The target was the (S)-ureidoglycine aminohydrolase cupin domain-containing protein.

Target sequence: MGHSSEQPVKTRFAPGFCVGSRHNSAMNTHAPRLIKLTAQPTGTPDTDHPKPDRLVHGNPLRETWNRVDAALPAGRVYCGVWRCEPGRWRIAMGETERELFTVLLGRCRVHDALGGFEEVGPGEGLYIPPGFAGEFEVLEALTKTYMIAE

Starting minibinder sequence: NRNRHNGDNVSDEELAQILVRHVEGALAAGDSRAAQAALDFLEGVLEAAGPELVELFRETVEYLKEEIRKLREEEEAAQ

Predicted complex (target, then binder):
Amino acid sequence: MGHSSEQPVKTRFAPGFCVGSRHNSAMNTHAPRLIKLTAQPTGTPDTDHPKPDRLVHGNPLRETWNRVDAALPAGRVYCGVWRCEPGRWRIAMGETERELFTVLLGRCRVHDALGGFEEVGPGEGLYIPPGFAGEFEVLEALTKTYMIAE
Amino acid sequence: NRNRHNGDNVSDEELAQILVRHVEGALAAGDSRAAQAALDFLEGVLEAAGPELVELFRETVEYLKEEIRKLREEEEAAQ
């Protein structure tokens, strides 16, 4: 079951008393909130592994703390923190999908399909453009922030 | 599916189609080594996906191999 946080409106409204009587402070998801992304995120992550037919080596556990899942006029945006064990697997971005990530801990390489790569360590970021195909390689247990728009 | 990072949301067929475009782009740029690298990547994807996808792309792969061969001959003749 997805946490579609871009549908923040949950239906605990009491008719006629919605705003004033409930004094909707901490439960009011309508007010915009700043969200800090940190190397030690709280809460239970979603976990997975790369699909077996995408694996090049390893079978790294991936942990995702997705903090933003919001509608845009022509797409969606996601933001969060991601952690991954060492490993390497094939990736591709859809034609309308892009990602910007920044490494907080660890080190990775993103290999293109043309024989090149970019290595990314703490304090560095990488933009992965629409239509990119390549491999994601984690060299040292990685913690990154990300923003994905599609 | 809500997990939209790590490039996992693209089907194997779509990934193969993207890689065909990478080979074609390298060919258009006159870069036979890049084209071969992208083709090798494509063939790895197809083999991992299975025989149905291999067959679906068989003619395309044969065509791309021939285009790379022609480009290499042009490059060798220019040396």

All structures and binding effects described here were computed rather than measured and would need experimental confirmation.

Binding was first evaluated for N6R, A37S and A48L, which together were predicted to hurt it greatly. In the binder's N-terminal loop, N6 had lain against target R62 and hydrogen-bonded to W82; arginine instead reached target M93 and I148 and formed a salt bridge with E99. On binder helix 2, S37 added hydrogen bonds to the target backbone at A113 and G115, while L48 exchanged target D53 for R90. The new contacts did not explain the loss, and the starting design remained the incumbent.

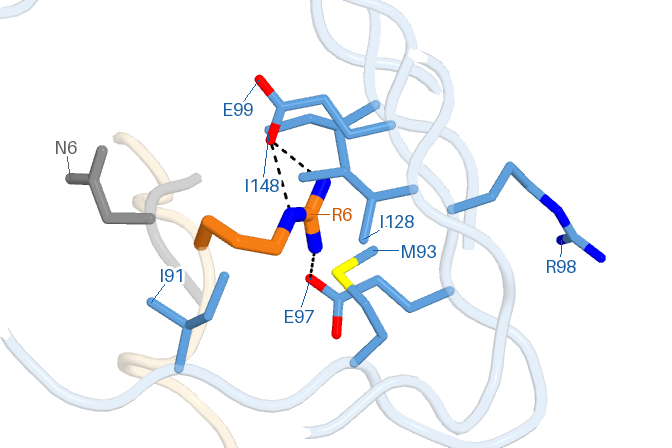
N6R near target M93, E99 and I148, with the old side chain gray, the new one orange and target residues blue. Here and below, any dashes link polar atoms that lie close in one sampled model; some don't hold up in repeat predictions, and the text doesn't count them.

With R4D, E14D and I18K, the binder was predicted to bind far less readily. Aspartate at loop position 4 gave up arginine's contact with target Y78 and its salt bridge to E150, a partner it would tend to repel. On helix 1, D14 made no lasting contact and K18 paired with target E95, but binder L15, L19 and H22 each lost an interaction. The new salt bridge apparently could not offset these losses.

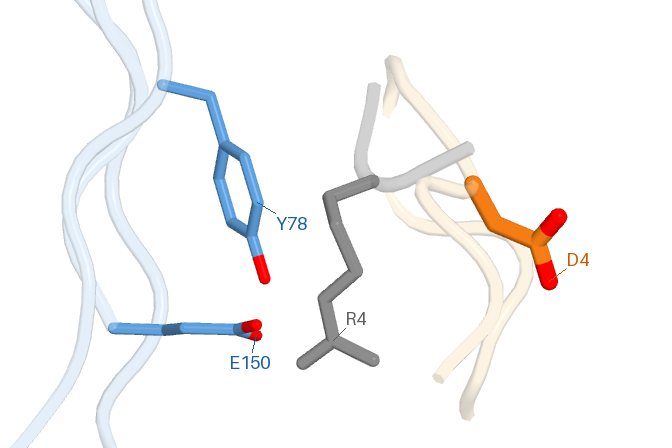
R4D with target Y78 and E150.

The V10I and F41L variant was dropped, being predicted to bind far worse. Binder V10 had rested on target A92 and made a backbone hydrogen bond with R54, while F41 on helix 2 had covered target R90, A113, G134 and E135. The variant could not be placed reliably on the target. Leucine may have been a poor replacement for the flat ring, although V10I could also have contributed.

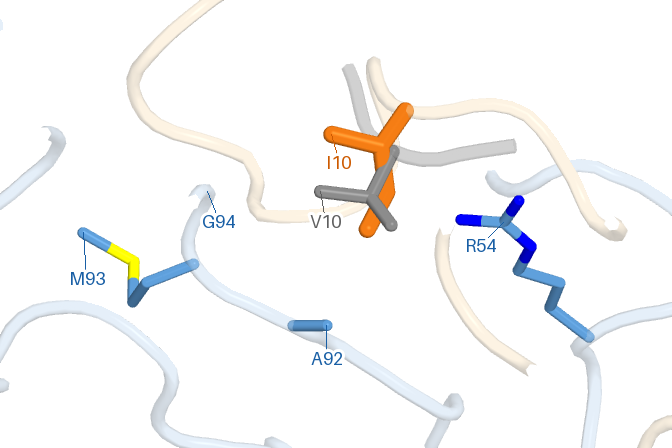
V10I with target R54, A92, M93 and G94.

A48K, evaluated alone, hurt predicted binding. Lysine kept alanine's contact with target D53 and added a hydrogen bond to the L55 backbone, but it brought a positive charge close to target R90. Repulsion may have outweighed the added bond.

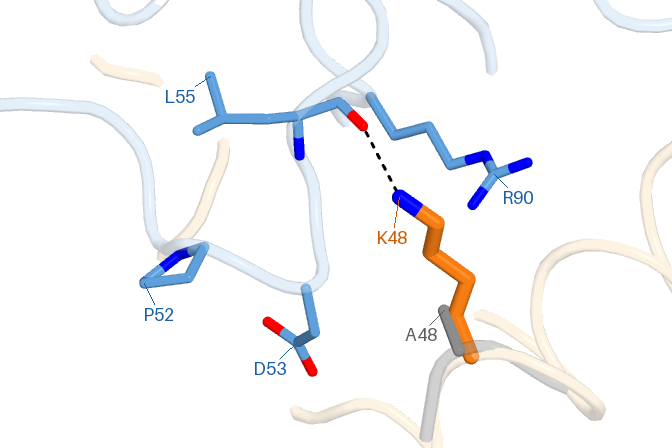
A48K with target D53, L55 and R90.

Carrying R4F and A48P, the binder was expected to engage the target less readily. F4 lay against target N66 and Y78 but could not form the E150 salt bridge, and binder H22 lost contact with target F132. P48 still touched target D53, though proline can distort a helix.

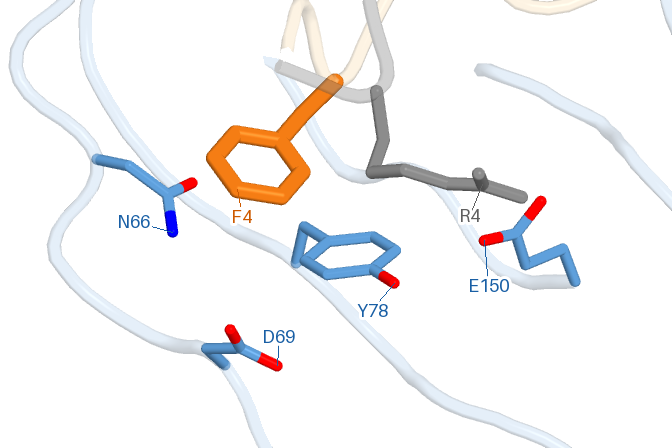
R4F with target N66, Y78 and E150.

The D8E and D12G variant was discarded for far weaker predicted binding. In the binder loop, E8 kept the salt bridge to target R62, no longer crowded the like-charged D48, and gained contacts with P50, K51 and R54. G12, however, abandoned the salt bridge to target R54, and binder H22 lost its hold on target G131 to A133. Glycine may have loosened helix 1, but the two effects were not separated.

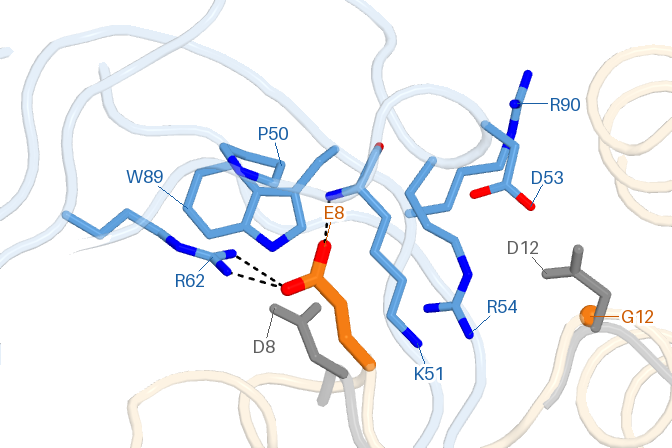
D8E and D12G with target K51, D53, R54 and R62.

The next step evaluated A26S, A34V and F41V, which severely hurt predicted binding. Binder A26 had made no stable contact, A34 had touched target L114, and the variant had no dependable binding mode. As in the F41L variant, removal of the aromatic ring was a plausible but unisolated cause.

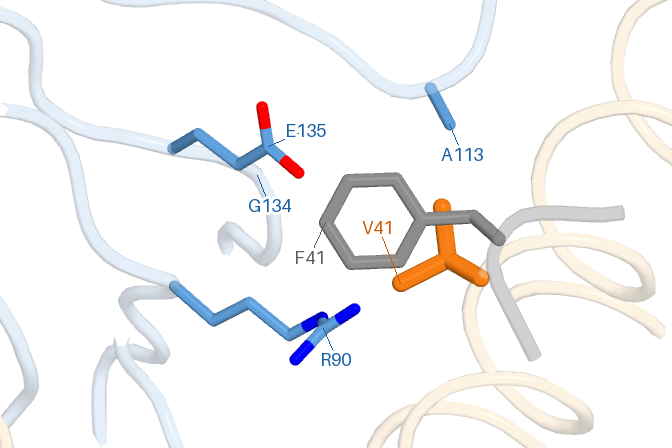
F41V with target R90, A113, G134 and E135.

After N3K and A48M, the binder was modelled as binding less readily. K3 traded a hydrogen bond with target D48 for salt bridges to E97 and E150 and contact with Y78 and I148. M48 touched both target D53 and R90. These seemingly favorable contacts left the decline unexplained.

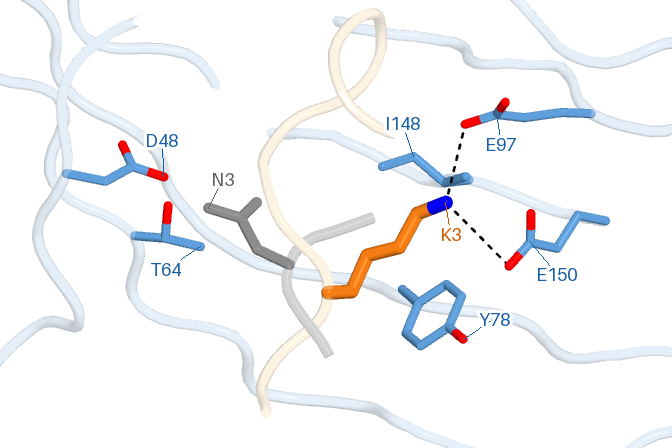
N3K with target D48, Y78, E97, I148 and E150.

The R21Q, A34D and F41Y variant was also set aside, with worse computed binding. Y41 preserved the ring's contacts and added hydrogen bonds to target E135 and the G134 backbone, and D34 still touched target L114. On helix 1, however, Q21 only grazed target E95, with which arginine had formed a salt bridge. Binder A38 also lost its backbone bond to target A113, and binder H22 and A48 each lost a contact. Tyrosine itself could therefore not be blamed.

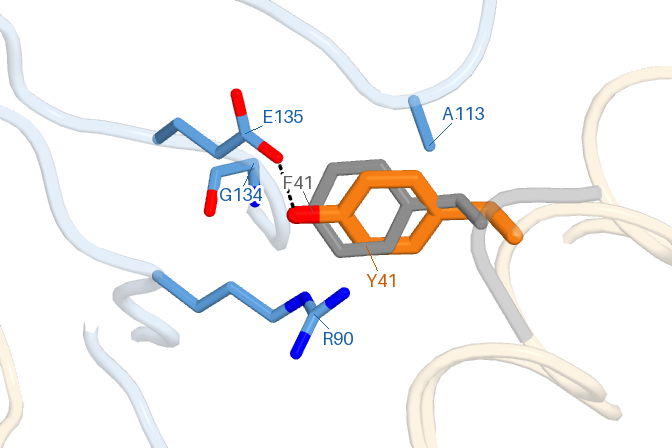
F41Y with target R90, A113, G134 and E135.

Binding was then evaluated for A37N, which was predicted to help. Asparagine retained alanine's contact with target L114 and added a hydrogen bond to that residue's backbone, although binder H22 lost its bond to target G131. A short amide appeared well suited to the backbone of this target loop, and the variant became the incumbent.

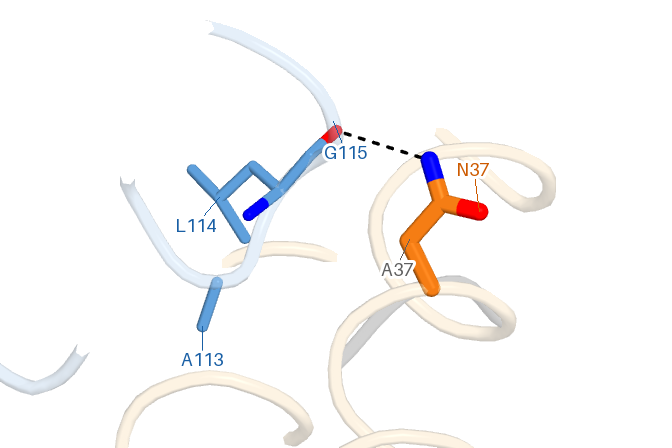
A37N with target A113, L114 and G115.

With N6R, R21N and A48F added, the binder was predicted to bind much less readily. In the incumbent, N6 had settled against target W82 and W89 and bonded to E99 and K144. Arginine reached target D48 and T64 but sat near the positively charged R62. N21 lost the salt bridge to target E95, while F48 still touched target D53. Both repulsion and the missing charge pair may have mattered.

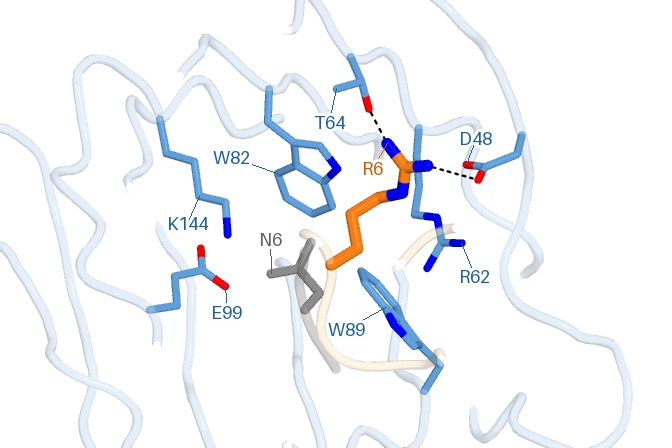
N6R with target D48, R62, T64, W82 and W89.

The D12N and L15Q variant was kept as the new incumbent, being predicted to bind better. At the start of helix 1, D12 had paired with target R54 at the cost of lying near the acidic D53. Neutral asparagine hydrogen-bonded to both, plausibly relieving repulsion while retaining the anchor. Q15 touched target A92, whereas leucine had touched R54. Neither substitution could be credited alone.

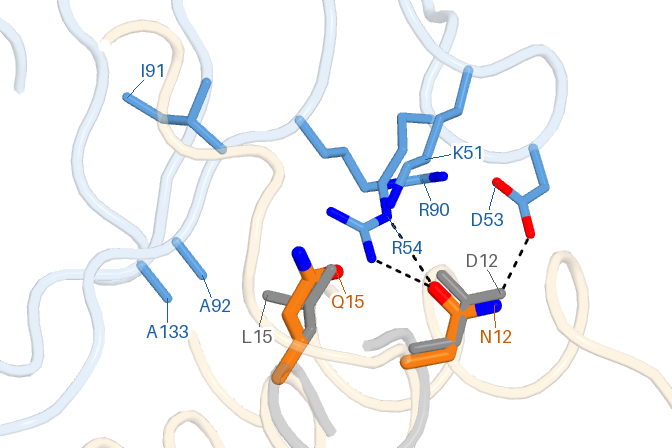
D12N and L15Q with target D53, R54 and A92.

N3Q, evaluated next, neither helped nor hurt predicted binding appreciably and was not carried forward. The longer amide lost the hydrogen bond to target D48 and only brushed D46, while binder R4 and N6 each lost an interaction. These contacts seemed to contribute little.

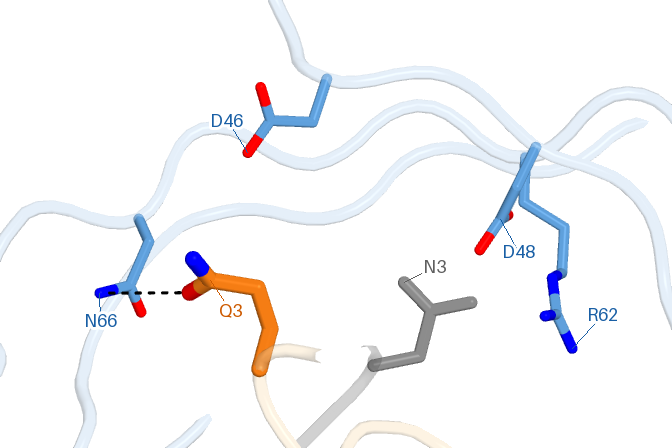
N3Q with target D46 and D48.

With I18Q, the binder was expected to bind far less readily. Glutamine kept isoleucine's contact with target G131 and added a hydrogen bond to the M93 backbone, and binder Q15 gained bonds to target R90 and I91. Binder H22 lost target F132, however, and binder N3 and R4 lost hydrogen bonds. Nonpolar packing here may have been worth more than the polar gains.

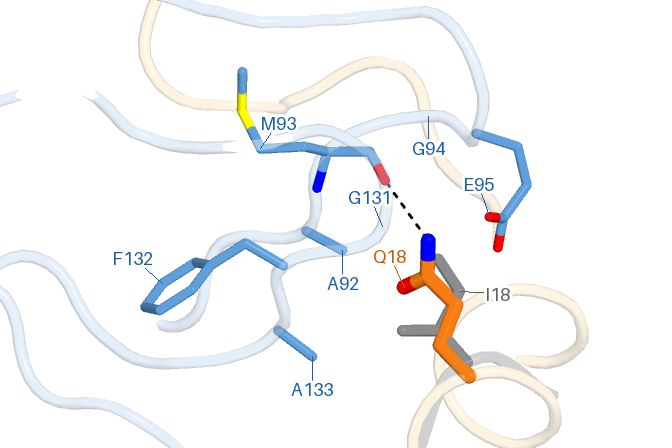
I18Q with target M93, G131 and F132.

The R21G and F41P variant was rejected, with far poorer predicted binding and no reliable placement on the target. It removed both the arginine that paired with target E95 and the ring beside target R90, and put a helix-destabilizing residue into each of helices 1 and 2.

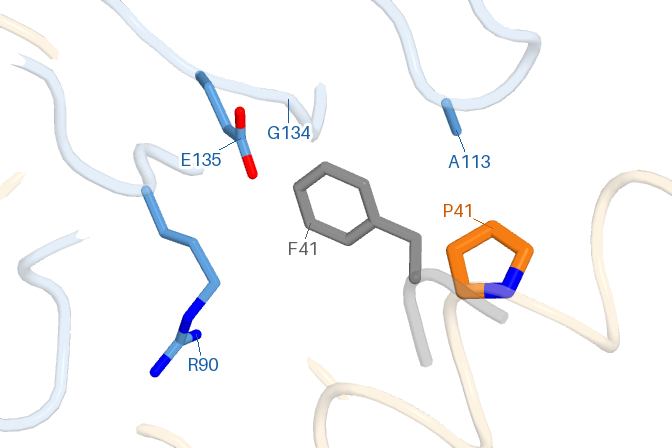
F41P with target R90, A113, G134 and E135.

Binding was evaluated for Q15W, which was predicted to suffer a large loss. Glutamine had touched target A92, and tryptophan extended this contact to R54, R90 and I91. The broader contact did not explain the result, although the bulky ring may have disturbed the seating of helix 1.

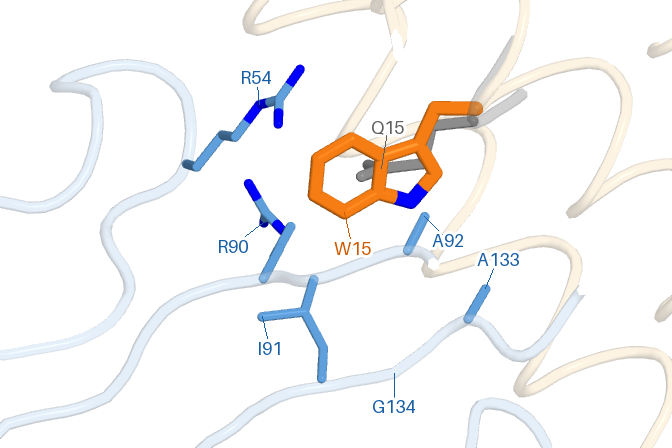
Q15W with target R54, R90, I91 and A92.

With R4P, D8E and A34K, the binder was predicted to bind more readily, and this variant became the incumbent. P4 gave up the hydrogen bond to target Y78 and the E150 salt bridge but nestled against T64, N66, Y78, Y146 and I148, taking over the latter two from binder H5. Its ring may also have stiffened the loop. E8 kept the salt bridge to target R62 and made further contact with K51 and W89, while K34 still touched target L114. The gain belonged to the set, but it suggested that glycine had been the liability in the earlier D8E and D12G pairing.

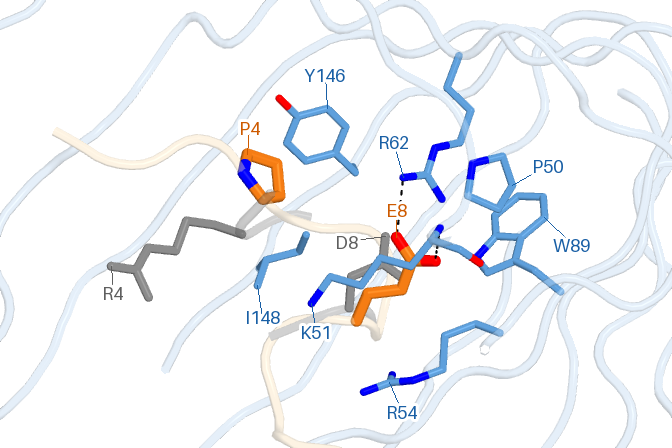
R4P and D8E with target K51, R62, W89, Y146 and I148.

The best design overall thus carried R4P, D8E, D12N, L15Q, A34K and A37N. It had a confidently modelled interface and was predicted to bind far better than the starting design.

Final sequence: NRNPHNGENVSNEEQAQILVRHVEGALAAGDSRKAQNALDFLEGVLEAAGPELVELFRETVEYLKEEIRKLREEEEAAQ

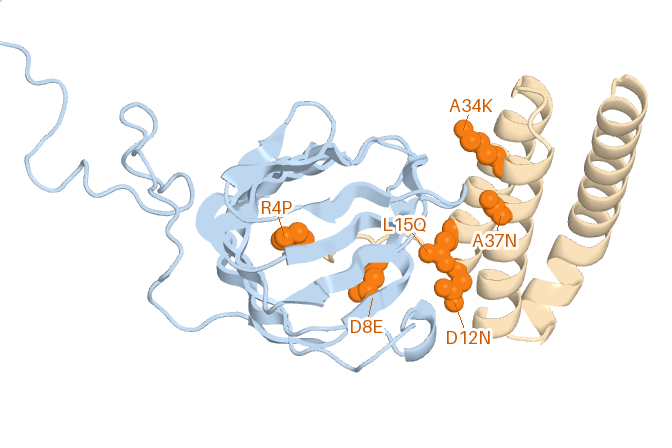
The final complex, with the target pale blue, the binder pale orange and side chains differing from the start as orange spheres.

Taken together, the predictions favored a binder loop with proline at position 4 against the target surface around Y78, asparagine at 6 beside target W82, and an acid at 8 paired with target R62, supported by backbone bonds from binder G7 and V10 to target A92 and R54. On helix 1, they favored neutral amides at 12 and 15 near target D53, R54 and A92, nonpolar I18 against target G131, R21 paired with target E95, and L19 and H22 against target A133. On helix 2, they favored phenylalanine at 41 over target R90, A113, G134 and E135, asparagine at 37 bonded to the target L114 backbone, and alanine at 48, with lysine tolerated at 34.

The clearest substitutions to avoid, each tested alone, were tryptophan at binder position 15, glutamine at 18 and lysine at 48. Evidence from combined substitutions also argued against arginine at 6, glycine at 12, loss of the charge at 21 and loss of the ring at 41. Additional contacts alone were a poor guide to predicted binding.